Biochemist: The target is 3-hydroxylacyl-ACP dehydratase from Gammaproteobacteria: MLKDREALCALIPHAGDMCLIERVAEWDDKRIRCLSNTHLDPRHPLRRAGRLHAVHGIEYAAQAAALHGALLTGHRRNTPAATPGRLVAVRDVVFSAVRLDELAQTLVIEAERLIASGEGVIYRFSVGAGGRELLHGRLSVLGGSPPA

The starting design is a 71-residue minibinder: MSKKLKKFKLDLEIYEKDGKPFILFTLEDEDGKTYHSEEELDEDYEFEEVIKDLEDFLDYLSENFGFKFKF

A model of the two together, with the target as the first chain:
Amino acid sequence: MLKDREALCALIPHAGDMCLIERVAEWDDKRIRCLSNTHLDPRHPLRRAGRLHAVHGIEYAAQAAALHGALLTGHRRNTPAATPGRLVAVRDVVFSAVRLDELAQTLVIEAERLIASGEGVIYRFSVGAGGRELLHGRLSVLGGSPPA
Amino acid sequence: MSKKLKKFKLDLEIYEKDGKPFILFTLEDEDGKTYHSEEELDEDYEFEEVIKDLEDFLDYLSENFGFKFKF
């Protein structure tokens, strides 16, 4: 379980304020659940005119999926920095909210691996807060291998 | 001032055309009508830049077709 945000952010290709995931609540070989309150930070790097559009929930989901991939492959002591996979599609995204920054509750980001092969992975994702869904969809990641 | 949140479904797809990366945004509204925008990406694009382009697409739809995606 990752309880240190610095250690968690080191597993994905984002640092500082662009590392949007604060905690991994649970994960296994098929899914990950992440938590974040970064949507409440007025200095959030994706805010535009002081507001955080719900579309950026897709970035939270992308980071959760990237973290899941890193956790599945990155537990070796001498594992070099992995090249993350390339996101090539997001499909069937449905929004039930317009902005994230007005939500006082913690964001819950869930990603479930539906299909995996040597070259690609499809994740189903959802982002919610306070027991309500804000958006869901699917994302497709292609490629990405750790250096030998 | 809008008092309605329209539901919509959104796809994006990154693909290669003549060796160059492109992004296609597709939005489907509640009535099944679709809207599209295709753009060439820089070869070194980052995903958060794609999502910013998506926000611009939604702003365009809001301004030209009455969707309420802005605050």

Where do they meet?

Structural biologist: The binder's first strand pairs with the target's backbone from V88 to V93. Its first helix lies against target V55, H56 and I58, with acidic side chains reaching target R48. The structures and all effects on binding are computed, resting on a prediction model's assessment of the interface rather than on measurement.

Biochemist: With that design as the baseline, what do L12I and F47L do?

Structural biologist: The variant scores below it. Binder residue 12, on the strand, keeps its backbone hydrogen bond to target V90 but stops touching A89. On the helix, the smaller L47 gives up target I58, A62 and V90, keeping L87 and gaining E59. Either replacement could loosen the hydrophobic fit.

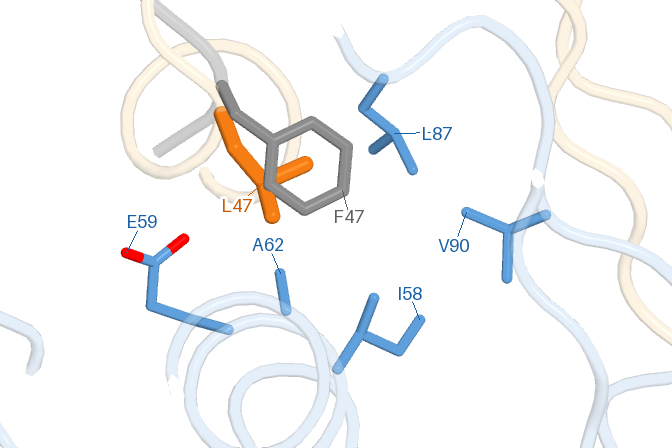
F47L near target I58, E59 and L87, with the old side chain gray, the new one orange and target residues blue. Here and below, any dashes link polar atoms that lie close in one sampled model; some don't hold up in repeat predictions, and the text doesn't count them.

Biochemist: What about L12Q with E55Y?

Structural biologist: They are expected to hurt badly, and the binder cannot be placed reliably. Glutamine brings a polar group where leucine lay against target A89 and V90, while tyrosine removes the charge that paired with target R48. Both are plausible causes.

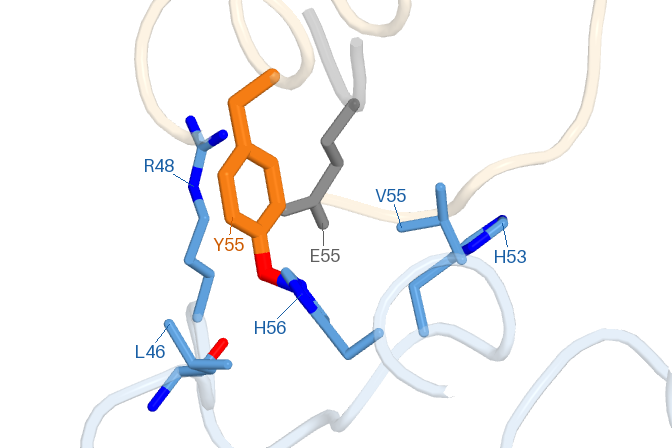
E55Y with target R48, H53, V55 and H56.

Biochemist: And L58A alone?

Structural biologist: It is predicted to bind more weakly. This helix leucine only grazes target H53 and V55, yet with alanine there, binder F47, E55 and F71 lose contact with target V90, V55 and V98, respectively. The leucine may support the surrounding interface.

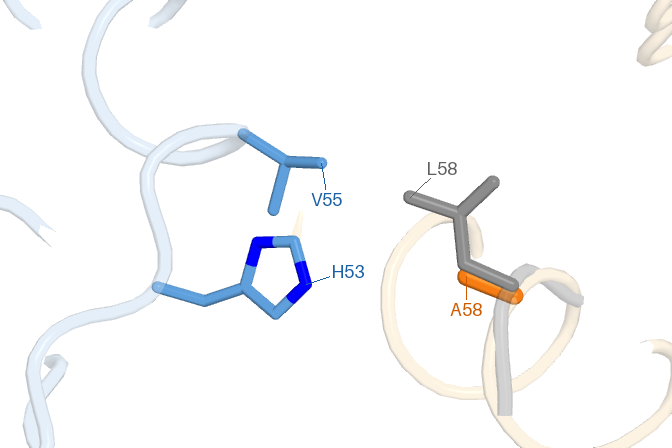
L58A beside target H53 and V55.

Biochemist: How do the loop replacements L5Y and F69H fare?

Structural biologist: Together they are predicted to be harmless but no improvement, so the baseline stays. Binder Y5 touches target S96 and A97, where leucine touched A97 and V98. Binder H69 trades a faint contact with target V98 for hydrogen bonding to H53. Gains and losses may cancel.

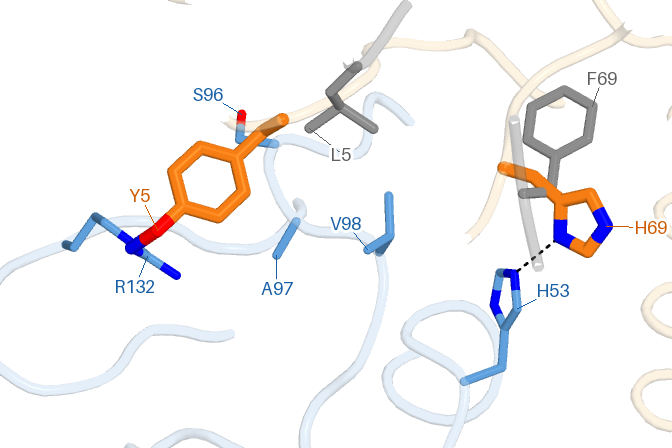
L5Y and F69H with target H53, S96, A97 and V98.

Biochemist: What happens with D11Y, E13D, I14V and I51P?

Structural biologist: That variant scores far below the baseline, with no dependable bound structure. The original strand residues met target D92, R91 and V88, and binder I51 rested on target V55, H56 and I58. Proline may distort the helix, but its effect isn't isolated.

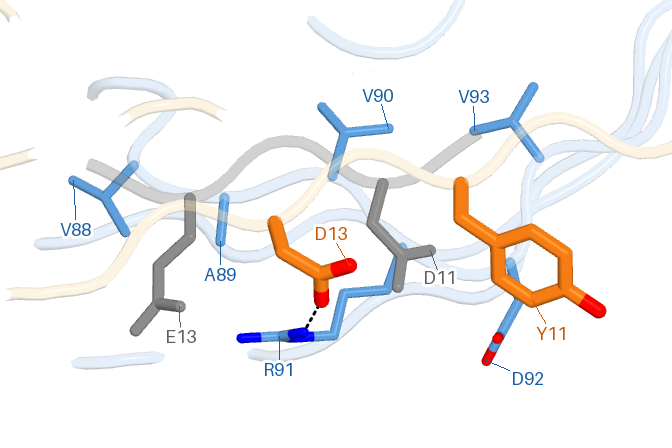
D11Y and E13D along target V88 to V93.

Biochemist: And K7R with Y45A?

Structural biologist: The pair underperforms in silico. Neither lysine nor arginine at binder loop position 7 engages the target steadily. Binder Y45, in another loop, lay against target R86 and hydrogen-bonded to it. Alanine does neither, making it the likelier cause.

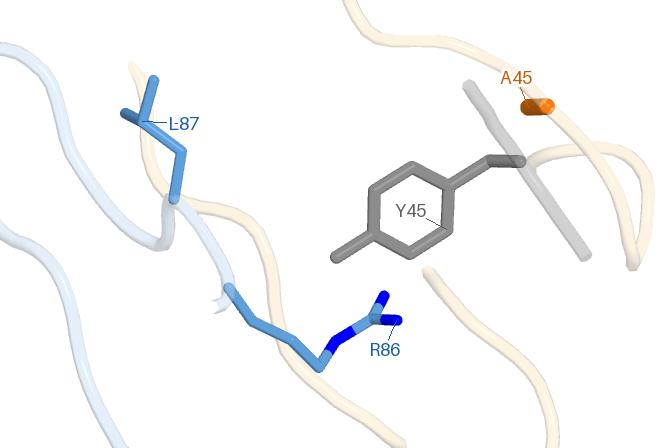
Y45A near target R86 and L87.

Biochemist: What does L10F do on the strand?

Structural biologist: It is predicted to be harmful. The ring reaches target I58 and V93, but leucine's contact with target F95 and its backbone hydrogen bond to D92 disappear. The added bulk may disturb the strand pairing.

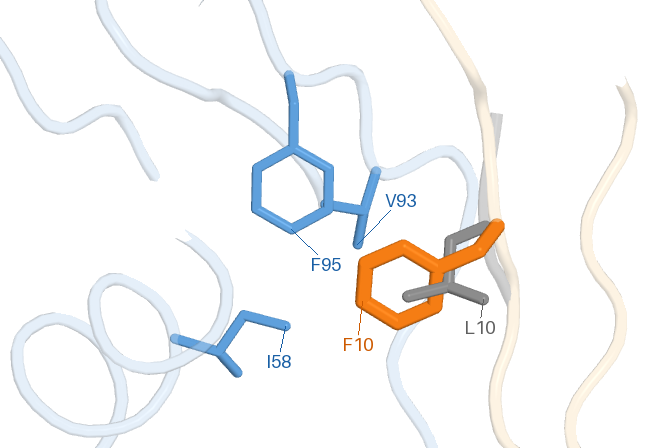
L10F among target I58, V93 and F95.

Biochemist: How about L5I with L12Q?

Structural biologist: Predicted binding is much weaker, and the binder's placement is too uncertain to read contacts. Isoleucine is a mild change beside target A97 and V98, so suspicion falls on the recurring glutamine, which probably suits the nonpolar surface at target A89 and V90 poorly.

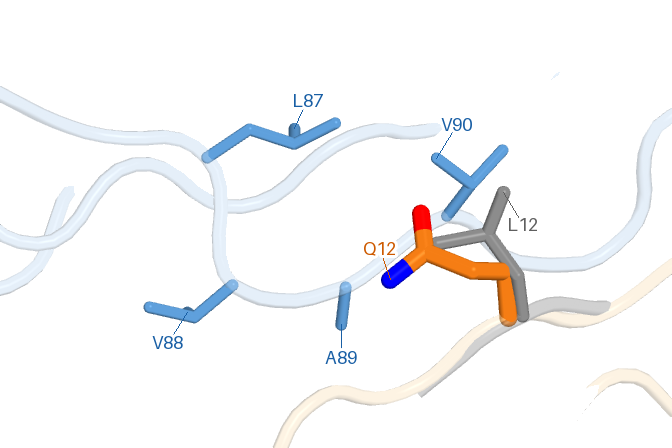
L12Q beside target L87 to V90.

Biochemist: And I51L, in the helix?

Structural biologist: This variant is predicted to bind more tightly and becomes the baseline. Leucine keeps target H56 and I58 while exchanging V55 for E59. Binder E48 now touches target L46, and binder K52 gains a backbone hydrogen bond to target R48, although binder D59 loses its salt bridge and F47 some packing. Leucine's shape and greater preference for helices may both contribute.

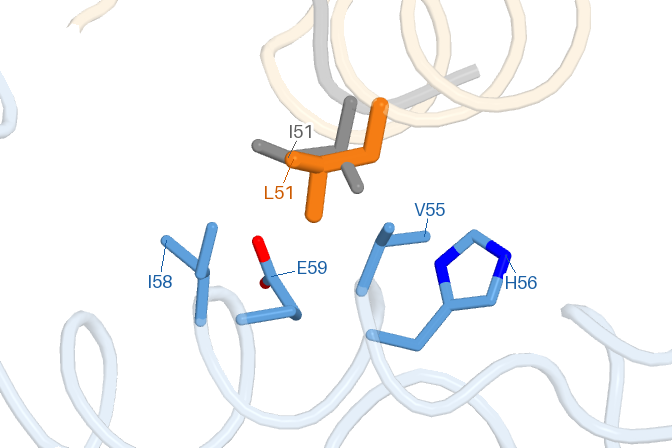
I51L with target V55, H56, I58 and E59.

Biochemist: What follows from L12S, I14T, E55T and F71H?

Structural biologist: They score far below the new baseline. Binder S12 hydrogen-bonds to target V90 without nestling against it, and binder T14 loses its backbone pairing with target V88. Binder T55 cannot form the salt bridge to target R48, and binder H71 lets go of target V98. These polar side chains seem poor substitutes for packing and charge pairing.

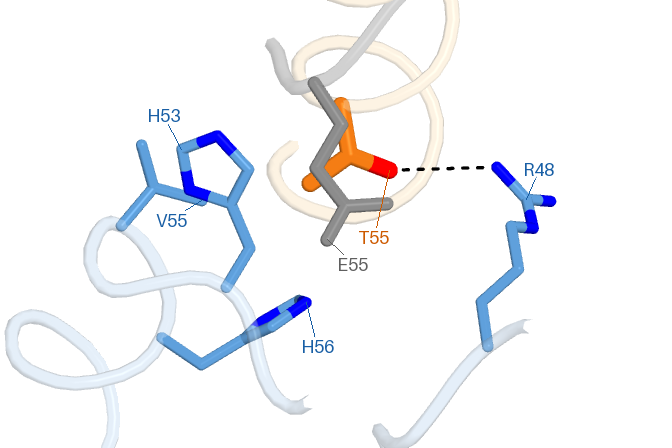
E55T near target R48, H53 and H56.

Biochemist: And L12A, E13I, L54H and D56E?

Structural biologist: The combination is expected to hurt. Binder A12 retains only backbone bonding to target V90, and binder H54 leaves target V55. Binder I13 touches target A89 and R91 but forfeits the R91 salt bridge, while binder E56, though still acidic, loses the bridge to target R48. No single loss can be blamed.

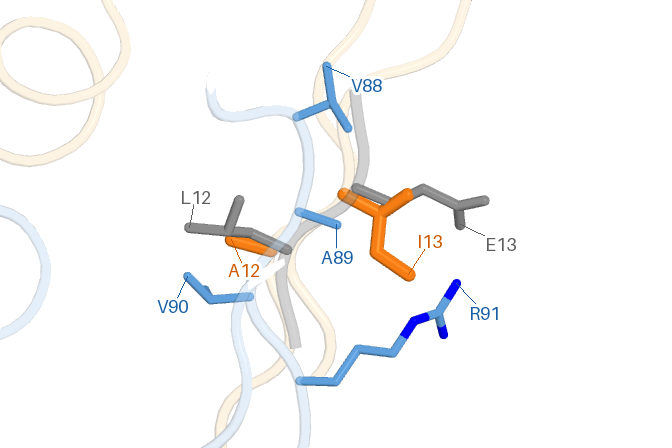
E13I and L12A along target V88 to R91.

Biochemist: What about E13D with L58K?

Structural biologist: They underperform severely in silico. Binder D13 still pairs with target R91, residue 58 shifts from brushing target V55 to brushing H53, and binder F71 loses target V98. That hardly explains so large a drop. Given the alanine result, position 58 may need hydrophobic bulk to support the binder itself.

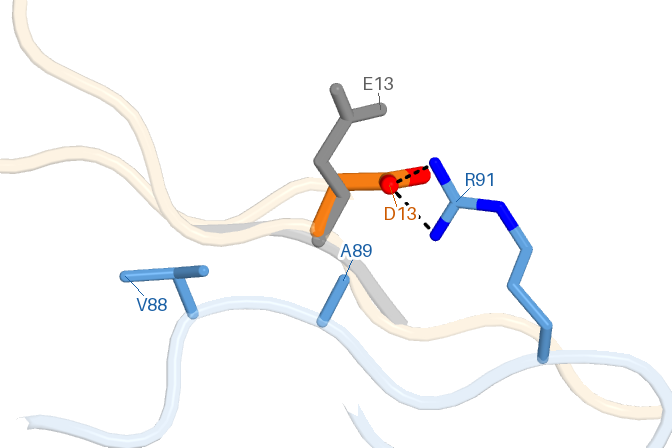
E13D with target V88, A89 and R91.

Biochemist: How do L10V and E48R compare?

Structural biologist: They score above the baseline, and both carry forward. The binder's new R48 touches target M18 and L46 as glutamate did, but no longer puts a negative charge near target E59. Binder V10 keeps backbone pairing with target V93 while losing D92 and F95. Relief of repulsion is the likelier benefit, though neither replacement is isolated.

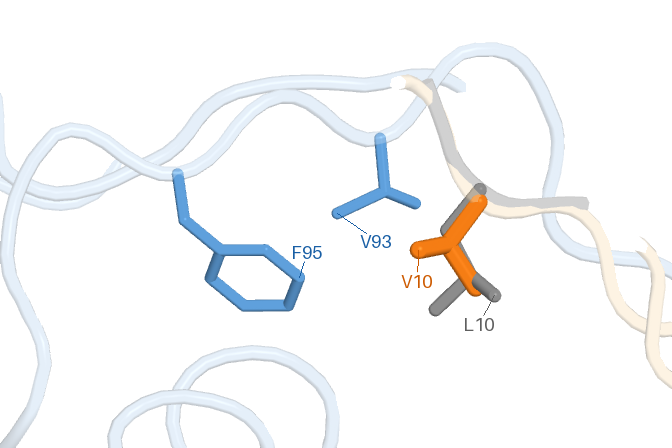
L10V beside target V93 and F95.

Biochemist: What does L51F do?

Structural biologist: It is predicted to weaken binding. The ring keeps target I58 and E59 and reaches L87, but loses H56. Neighbouring binder F47 also comes off target I58, suggesting that the rings compete for space.

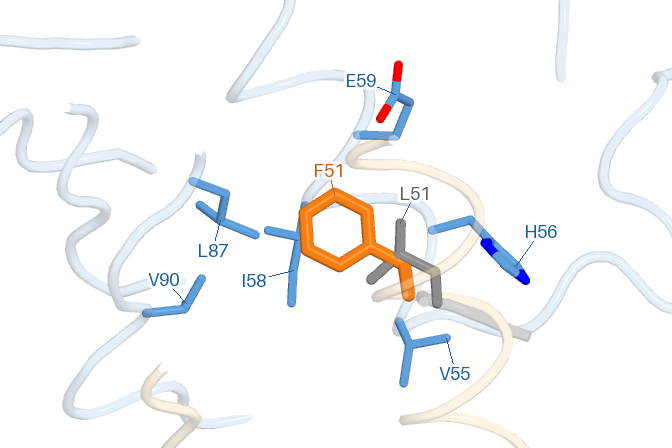
L51F among target H56, I58, E59 and L87.

Biochemist: And E13D, F47T, E55K and F71Y together?

Structural biologist: That set scores below the baseline. Binder D13 preserves its salt bridge, but T47 gives up target I58 and L87 for E59. Binder K55 loses the bridge to target R48 and the hydrogen bond to H56. Binder Y71 retains only V98 of the target stretch from F95 to V98. Any of these losses could matter.

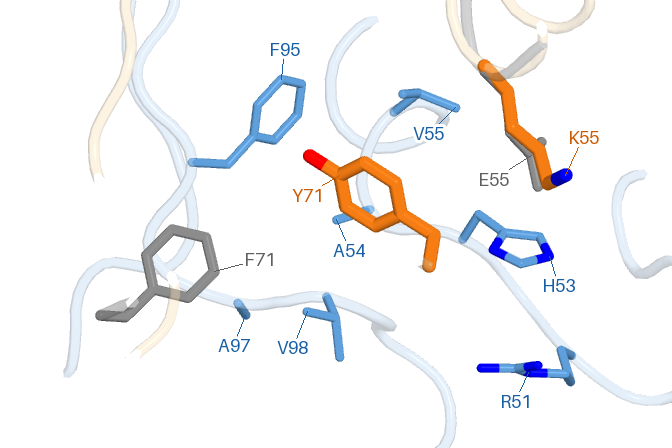
F71Y and E55K near target H53, V55 and V98, with the old binder laid onto the new pose.

Biochemist: What about L12Y by itself?

Structural biologist: It is predicted to be very harmful. Tyrosine keeps leucine's contacts with target A89 and V90 and adds L87 and a backbone hydrogen bond to R91, so the contacts don't explain the result. Perhaps the large, polar-tipped ring strains the fit.

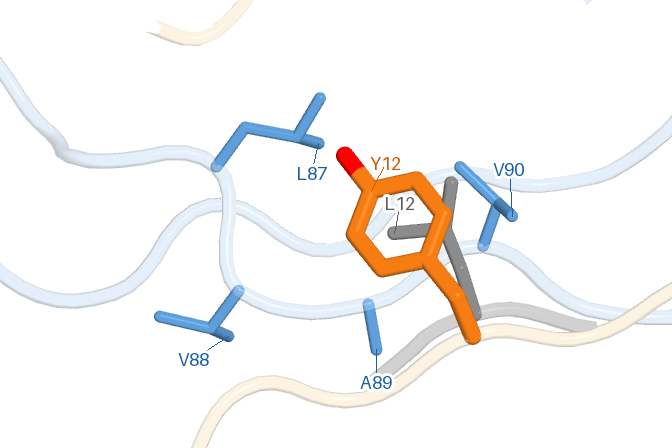
L12Y beside target L87 to V90.

Biochemist: And going back with L51I?

Structural biologist: The reversal underperforms in silico. Isoleucine regains target V55 and gives up E59. Leucine is thus preferred with either glutamate or arginine at binder position 48, which suggests that side-chain branching matters here.

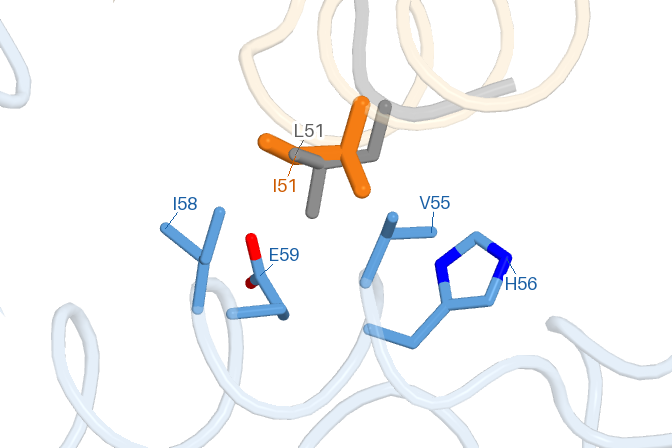
L51I with target V55, H56, I58 and E59.

Biochemist: How does F47Y fare?

Structural biologist: It scores far below the baseline. Tyrosine stays against target L87 but loses I58. The only addition is a hydroxyl, which is probably hard to accommodate between those hydrophobic side chains.

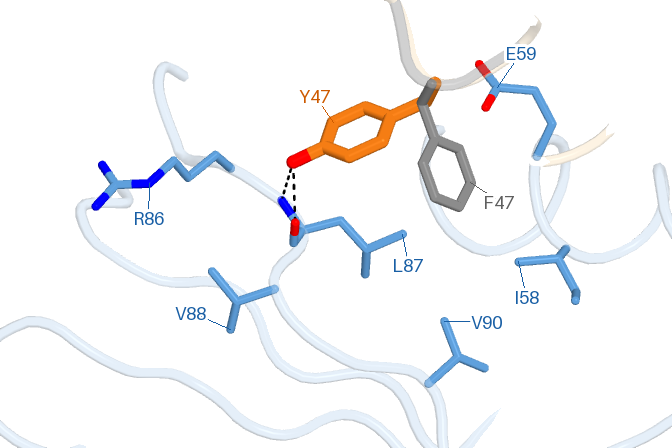
F47Y near target I58, E59, L87 and V90.

Biochemist: What about K6T, V10L, Y45F and F71A?

Structural biologist: This variant outperforms the baseline in silico and replaces it. Restored binder L10 recovers backbone pairing with target D92 and lies against V93 and F95. Binder A71 leaves target F95 through V98 for H53, R99 and a backbone hydrogen bond to R51, while binder F69 gains target A97. Binder positions 6 and 45 have no stable contact before or after. The gain may come from the strand, the rearranged tail or both.

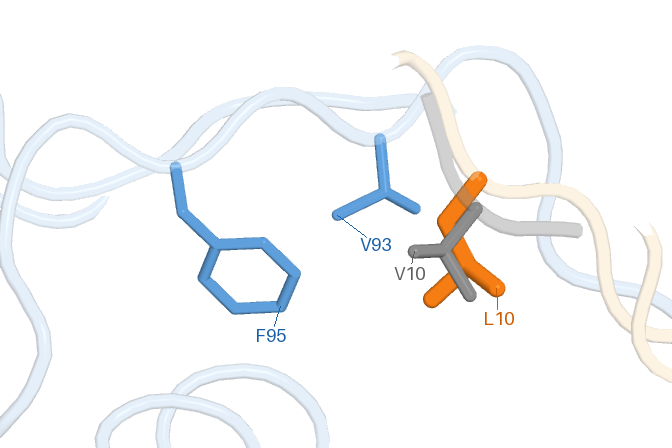
V10L beside target V93 and F95.

Biochemist: Which design is best overall?

Structural biologist: That one, carrying K6T, Y45F, E48R, I51L and F71A. It scores far above the start, with a confidently predicted interface: MSKKLTKFKLDLEIYEKDGKPFILFTLEDEDGKTYHSEEELDEDFEFREVLKDLEDFLDYLSENFGFKFKA

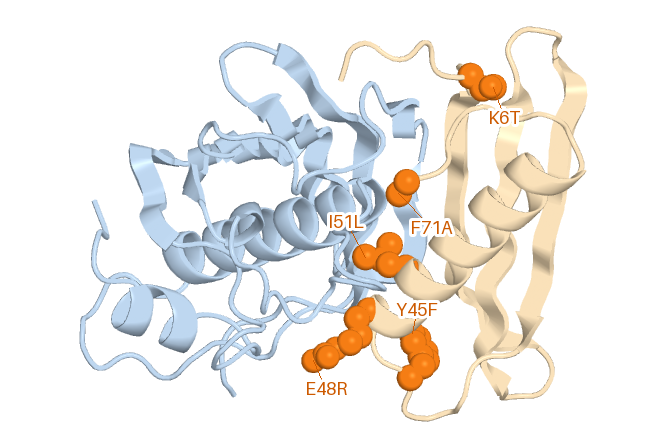
The final complex, with the target pale blue, the binder pale orange and side chains that differ from the start as orange spheres.

Biochemist: So what does this target want from a binder?

Structural biologist: The predictions favor a strand whose positions 10, 12 and 14 pair with the target's backbone from V88 to V93 and carry medium-sized aliphatic side chains, here leucine, leucine and isoleucine. On the binder's helix, they favor F47 against target I58 and L87, L51 against target H56, I58 and E59, and a supporting leucine at 58.

Less directly, combined replacements point to keeping binder E55 and D56 facing target R48, and to arginine over glutamate at binder position 48, near target E59. The loops at the binder's ends appear more adaptable.

The predictions argue against aromatic rings at binder positions 10, 12 and 51, tyrosine at 47 and alanine at 58. Small or polar residues at 12, proline at 51 and lysine at 58 also look worth avoiding, though that evidence comes only from variants with several replacements.